# Editing a nanobody against a GIY-YIG domain-containing protein

The site on this GIY-YIG domain-containing protein posed a mixed chemical problem: a strand offering backbone hydrogen bonds lay beside a helix carrying both acidic and greasy side chains. A binder had to accommodate all of these in a small space. The structures and binding effects here were computed, not measured, and may be mistaken.

Target sequence: MRNKRDTYVYELFDSRKIVYIGITDDLERREQEHLGEGKKFTSIRTMSPKLTKESALEREDERISQYQKGHNGRTPKYNKK

Starting nanobody, numbered sequentially: QVQLVETGGGLVQAGGSLRLSCAASGNISNIIETGWFRQAPGKQRELVAAISSNGGTKYADSVKGRFTISRDNTKGSVYLQMNSLKPEDTAVYYCAASVRGPGNPLVRYWGRGTQVTVSS

Modelled complex:
Amino acid sequence: MRNKRDTYVYELFDSRKIVYIGITDDLERREQEHLGEGKKFTSIRTMSPKLTKESALEREDERISQYQKGHNGRTPKYNKK
Amino acid sequence: QVQLVETGGGLVQAGGSLRLSCAASGNISNIIETGWFRQAPGKQRELVAAISSNGGTKYADSVKGRFTISRDNTKGSVYLQMNSLKPEDTAVYYCAASVRGPGNPLVRYWGRGTQVTVSS
């Protein structure tokens, strides 16, 4: 079966600060979930075209790792370990 | 970057009116749509009204005929005139702006919100 390319990598920002890195196949639904959980952010931005879920997961991991290199191994504020 | 500031919220009796203002600053030339959303406690944030860069407007069914969105092109401000207010309109009202970034990412900016409370 074909792997669907339906998944964005995206980030939430508080001003210029990354506060969450994630993936989703529905950006508006996911934004609503973040708002409903009480996360504080000023913008949301896609960081990839639509990818397969597997490719999006790989890119998400790369983005989190890159963030950690610049932040003493810490993940963004709202990411789990 | 775009910063959005809402003003004009407050307490009003049912049947009354309020006018909300959204001031946008920063890199505002790439805004393709500005809208008003609202969120009551325990509810999802919902679209109330939006105005496109071409002047097209849209409204939630619950506010049609009572609310009017408009834009002052000289100031770059967007307004929501709210007439015939009902207690059901009580919510925090947020301004949001959608932009097309370099390389065509999807980007949406949010303001902090302004409280509207309609008493009966």

The nanobody's CDR3 loop and adjoining framework ran along the target strand, with binder L106, R108 and W110 pairing backbones with target T46, I44 and T42, respectively. Binder R108 and W110 also reached the helix, as did the nanobody's framework R45, which is distinct from the target's own R45.

## Round 1: L to S at position 106

With S at position 106, the nanobody was predicted to bind far less readily. Binder L106 had rested against target L27 and hydrogen-bonded to T46, whereas the variant had no reliable placement. Small, polar serine probably could not replace the hydrophobic contact.

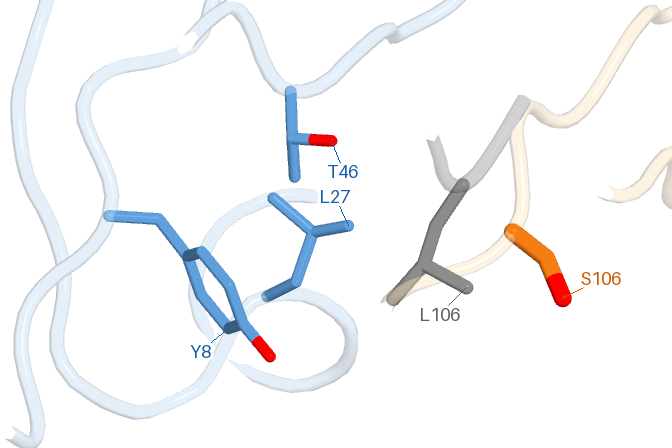
L to S at position 106 near target Y8, L27 and T46, with the old side chain gray, the new one orange and target residues blue. The close-ups each come from a single predicted structure, whose polar contacts are dashed; the discussion ignores those that don't recur across predictions.

## Round 2: P to I at position 105, R to N at position 108

The predicted result for this pair was a setback. Binder P105 had only grazed the target, while R108 had formed salt bridges with target E28 and E31. In a different pose, I105 met target E31 and F41 through I44, and N108 bonded to the backbone of I44 and T46. The lost charge pairing may have outweighed these contacts, though neither edit was isolated.

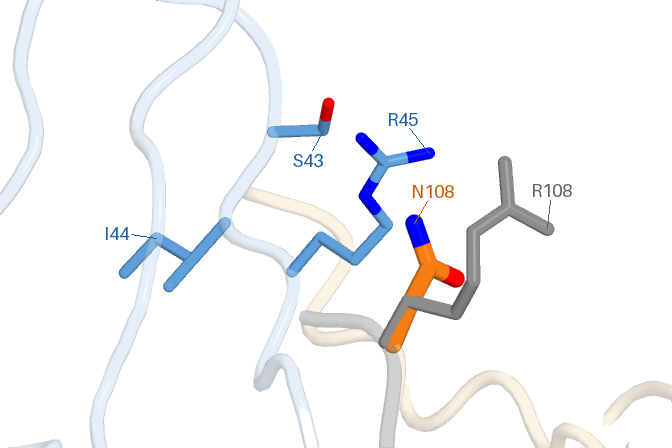
R to N at position 108 near target S43, I44 and R45, with the old binder laid onto the new pose.

## Round 3: P to W at position 105, Y to S at position 109

This binder underperformed the working design in the prediction. Its W105 reached target S48, but S109 only brushed T42 and S43, where tyrosine had lain against S43. Binder L106 also lost target L27. Either edit could have been responsible.

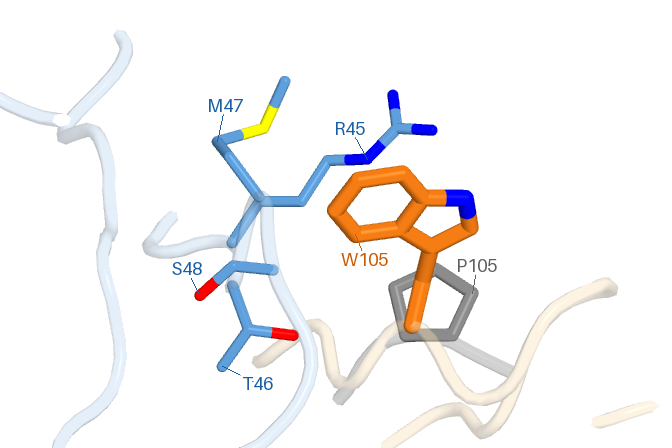
P to W at position 105 near target R45, T46, M47 and S48.

## Round 4: N to G at position 54

With G at position 54, the nanobody was expected to bind about as before. This CDR2 position made no lasting target contact with either residue, which probably explained the indifference. The edit was not kept.

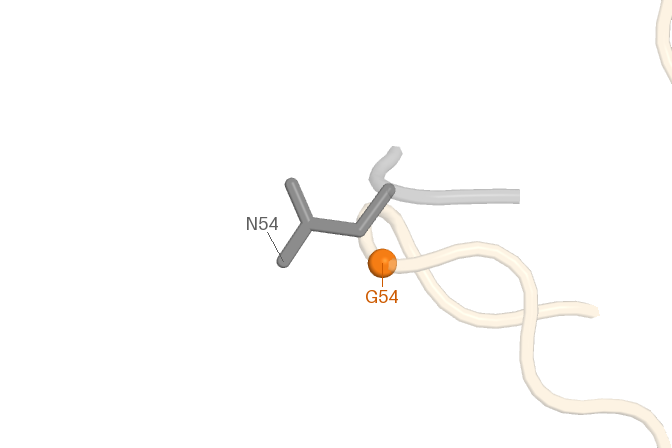
N to G at position 54, with no target residue close enough to draw.

## Round 5: V to E at position 107

The computed verdict on glutamate was a setback. Binder V107 had leaned on target R45. Glutamate kept that contact and added a salt bridge, while binder P105 gained target Y8. The contacts did not explain the decline, although exposed salt bridges often barely repay the cost of shedding water.

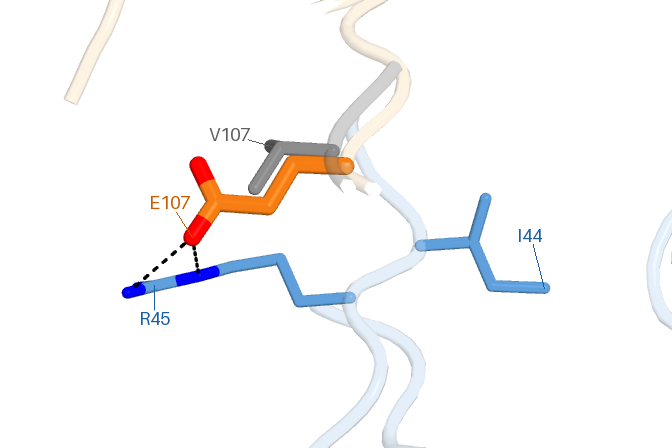
V to E at position 107 near target I44 and R45.

## Round 6: L to I at position 106

The isoleucine variant was predicted to fall far short of the working design. Leucine's contacts with target L27 and T46 gave way to an uncertain pose. Isoleucine is just as greasy but branches closer to the backbone, so shape apparently mattered too.

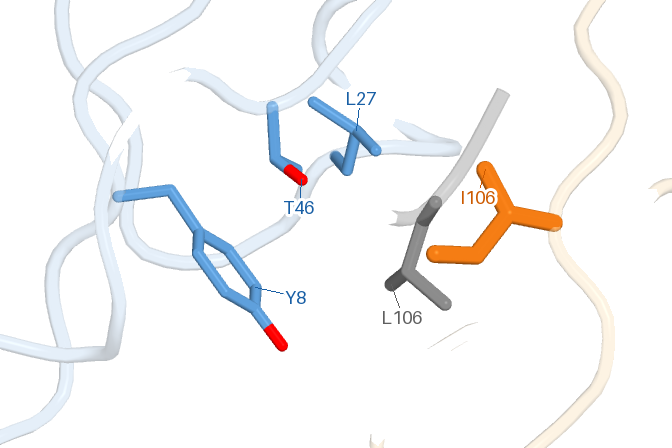
L to I at position 106, laid onto the earlier pose near target Y8, L27 and T46.

## Round 7: P to T at position 102, L to Y at position 106

Carrying both edits, the nanobody was modelled as binding far less readily. No dependable pose emerged. Binder P102 had lacked any steady contact, so suspicion fell on the large ring replacing leucine beside target L27, but the effects were not separated.

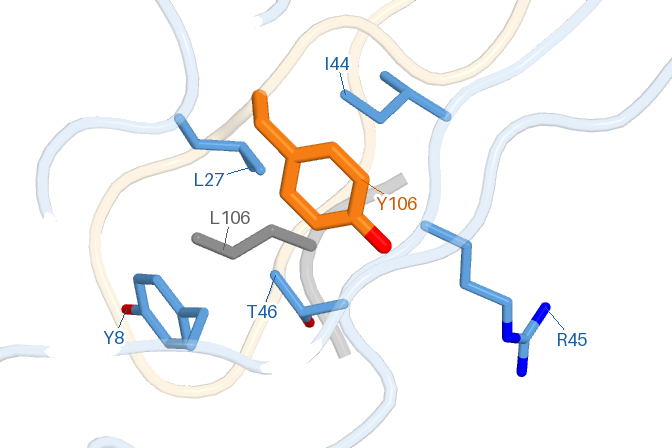
L to Y at position 106, laid onto the earlier pose near target Y8, L27, I44, R45 and T46.

## Round 8: R to W at position 108

In predicted binding, tryptophan was a large setback. Binder R108 had bridged to target E28 and E31 while pairing with the I44 backbone, and the variant could not be placed with confidence. A bulky neutral ring presumably offered those acids too little.

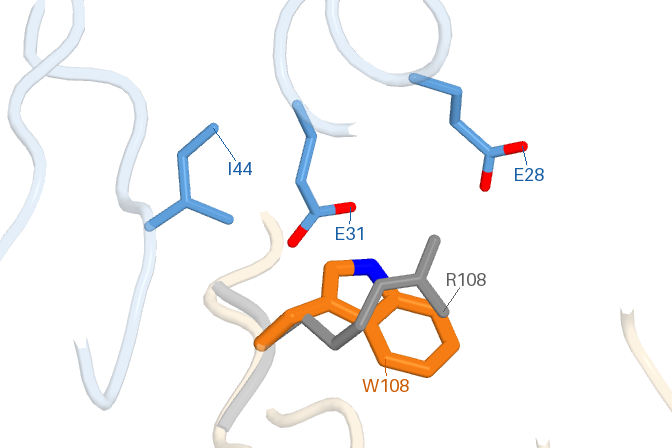
R to W at position 108, laid onto the earlier pose near target E28, E31 and I44.

## Round 9: L to R at position 106, Y to H at position 109

This binder trailed the working design badly in the prediction. The old residues had contacted target L27, T46 and S43, while the new ones had no trustworthy position. A charge beside greasy L27 was a plausible problem, though histidine may have contributed.

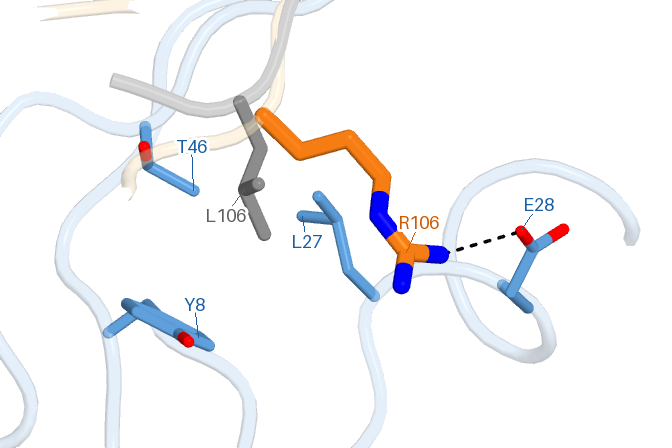
L to R at position 106 near target Y8, L27, E28 and T46.

## Round 10: R to H at position 108

With histidine here, the nanobody was expected to bind far less readily, and its pose was unresolved. Histidine is shorter than arginine and mostly uncharged at neutral pH, so it probably could not sustain the salt bridges to target E28 and E31.

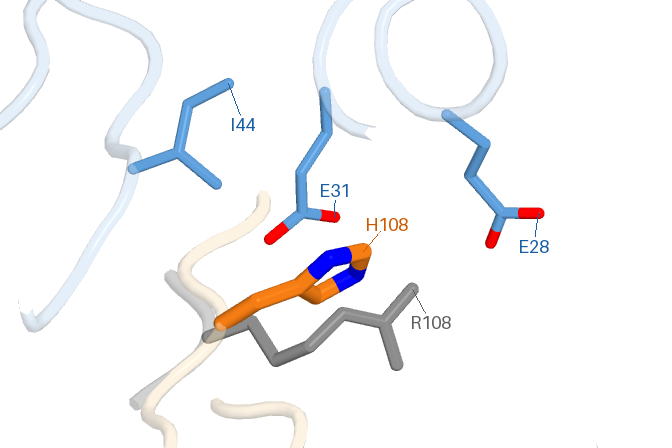
R to H at position 108 near target E28, E31 and I44.

## Round 11: P to G at position 105

The predicted result for glycine was an improvement, and this became the working design. Binder P105 had skimmed target R45 and T46, and G105 merely skimmed Y8 and T46. With no firm contact gained, the benefit may have come from backbone freedom that let the loop settle along the strand.

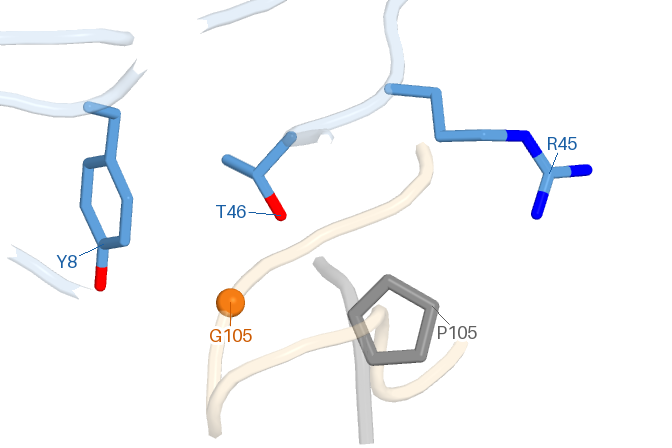
P to G at position 105 near target Y8, R45 and T46.

## Round 12: L to N at position 106, Y to N at position 109

This binder was computed to lag far behind the new working design. Its N106 lost the hold on target L27 and the hydrogen bonds to T46. Its N109 lost tyrosine's contact with target S43 and a hydrogen bond to target R45, seen in the working design. Both short amides made only glancing contact, so both may have hurt.

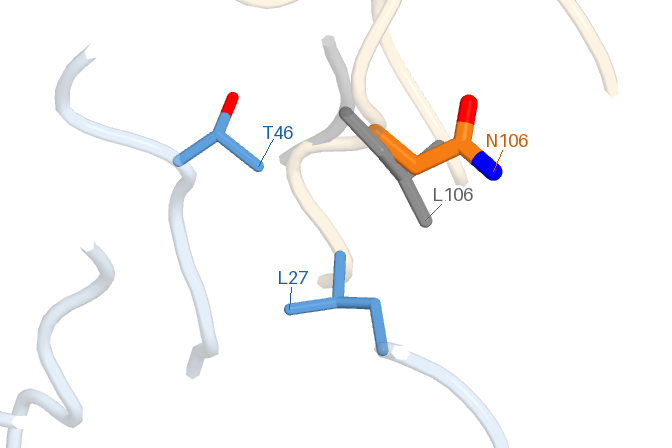
L to N at position 106 near target L27 and T46.

## Round 13: G to Y at position 103, L to I at position 106

With these edits, the nanobody was predicted to bind less readily. Binder Y103 covered target M47, S48 and P49, where glycine had hardly reached Y8 and P49. I106 kept the hydrogen bonds to target T46 but lost L27. Given round 6, isoleucine was the likelier liability.

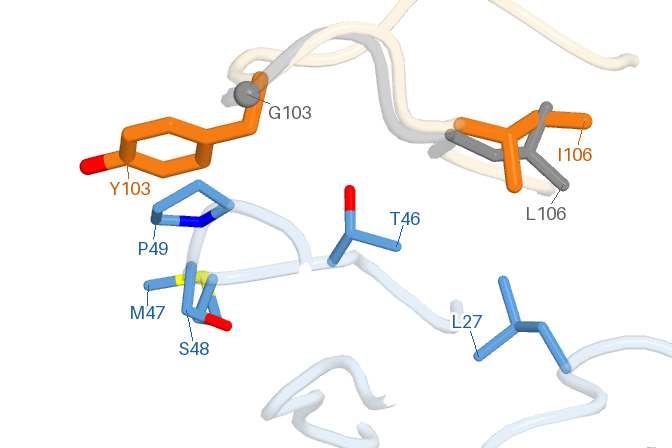
G to Y at position 103 and L to I at position 106 near target L27, T46, M47, S48 and P49.

## Round 14: G to L at position 105

The computed outcome for leucine was a large setback. Binder L105 pressed against target T46, which glycine had only brushed. The extra contact did not account for the loss, but the loop may have needed glycine's flexibility or small size.

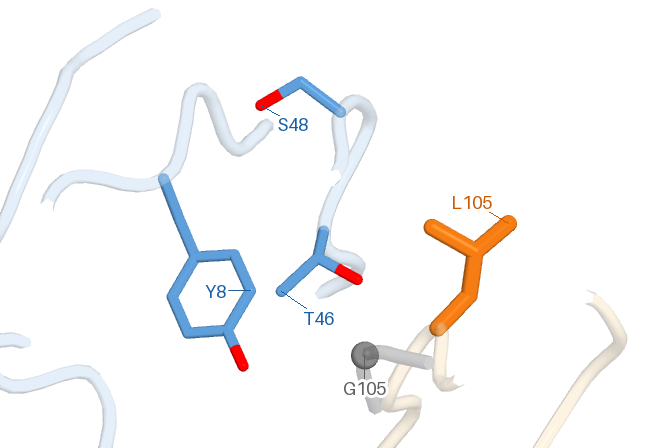
G to L at position 105 near target Y8, T46 and S48.

## Round 15: G to Y at position 103, V to G at position 107

This binder was predicted to outbind the working design, and both edits were carried forward. Its Y103 settled against target P49, firming up glycine's faint contact, while G107 gave up valine's hold on target R45. Ring-against-proline contact is often favorable, and glycine may have eased the backbone, but neither edit was tested alone.

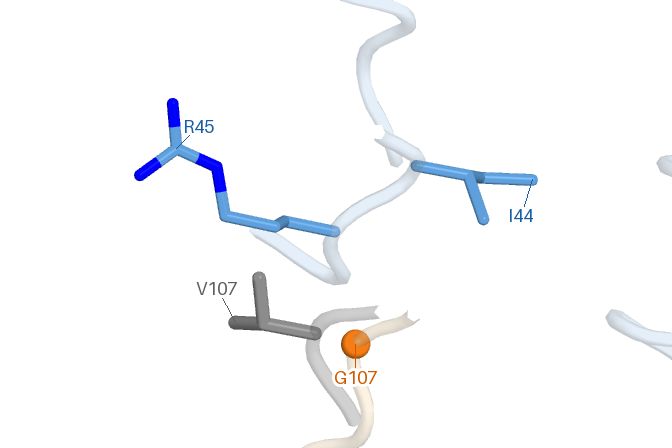
V to G at position 107 near target I44 and R45.

## Round 16: L to P at position 106

With proline here, the nanobody was expected to bind more readily, and the edit was kept. In the working design, binder L106 still hydrogen-bonded to target T46 but no longer rested on L27. P106 retained that bonding and nestled against target Y8, L27 and T46. Binder Y103 also gained target M47 and S48, and Y109 lay against target R45. The compact ring probably filled the hydrophobic spot while steadying a glycine-flanked backbone.

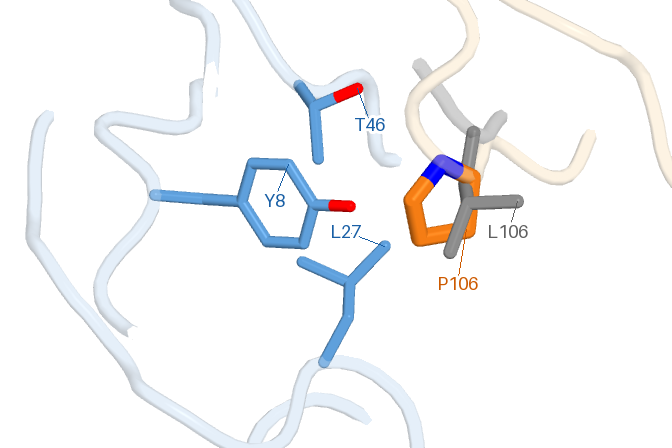
L to P at position 106 near target Y8, L27 and T46.

## Round 17: G to Y at position 105, R to T at position 108

In predicted binding, this pair was a large setback. Binder Y105 gained target T46, S48 and P49, but Y103 lost M47 and S48. T108 kept the backbone bond to target I44 without the salt bridges, and framework R45 lost its hydrogen bond to target Q32. Earlier single edits at both positions suggested that either could have hurt.

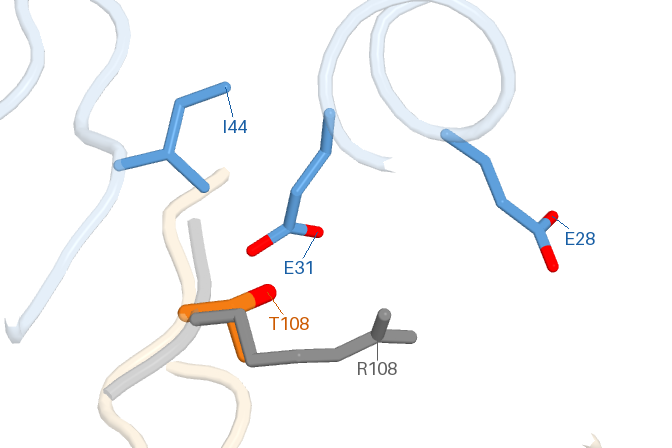
R to T at position 108 near target E28, E31 and I44.

## The final design

The best design came from round 16 and carried Y103, G105, P106 and G107. It was predicted to bind far better than the start, with a confidently modelled interface.

Final sequence: QVQLVETGGGLVQAGGSLRLSCAASGNISNIIETGWFRQAPGKQRELVAAISSNGGTKYADSVKGRFTISRDNTKGSVYLQMNSLKPEDTAVYYCAASVRGPYNGPGRYWGRGTQVTVSS

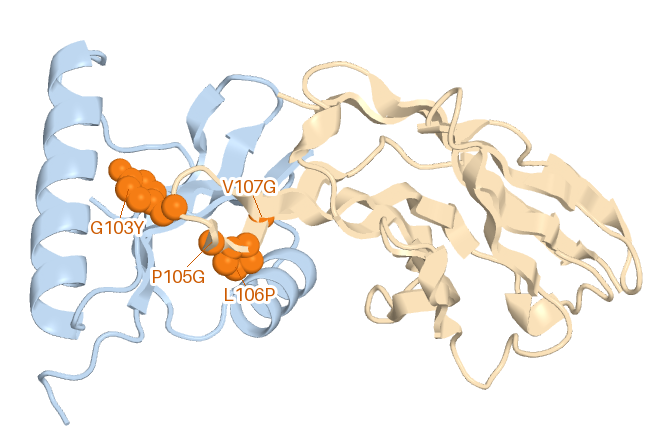
The whole final complex, with the target pale blue, the binder pale orange and side chains that differ from the start as orange spheres.

## What this target wants

The predictions favored a binder that paired its backbone with target T42, I44 and T46. Arginine at binder position 108 suited target E28 and E31, and every variant lacking it fared worse. Position 106 called for a well-fitting hydrophobic residue beside target Y8 and L27, with proline best in the final loop. Variants with polar, charged, aromatic or beta-branched residues there all lost ground.

Glycine was favored at position 105, while Y103 against target M47 through P49 and G107 were supported only as a pair. Binder Y109 lay along target S43 and R45, though it was never changed alone. Framework W110 met target E31, F41 and T42, and framework R45 met Q32 and L35, but neither was edited.

The predictions argued against bulk at binder position 105, glutamate at 107 and losing the positive charge at 108. Added contacts alone were no assurance of better predicted binding.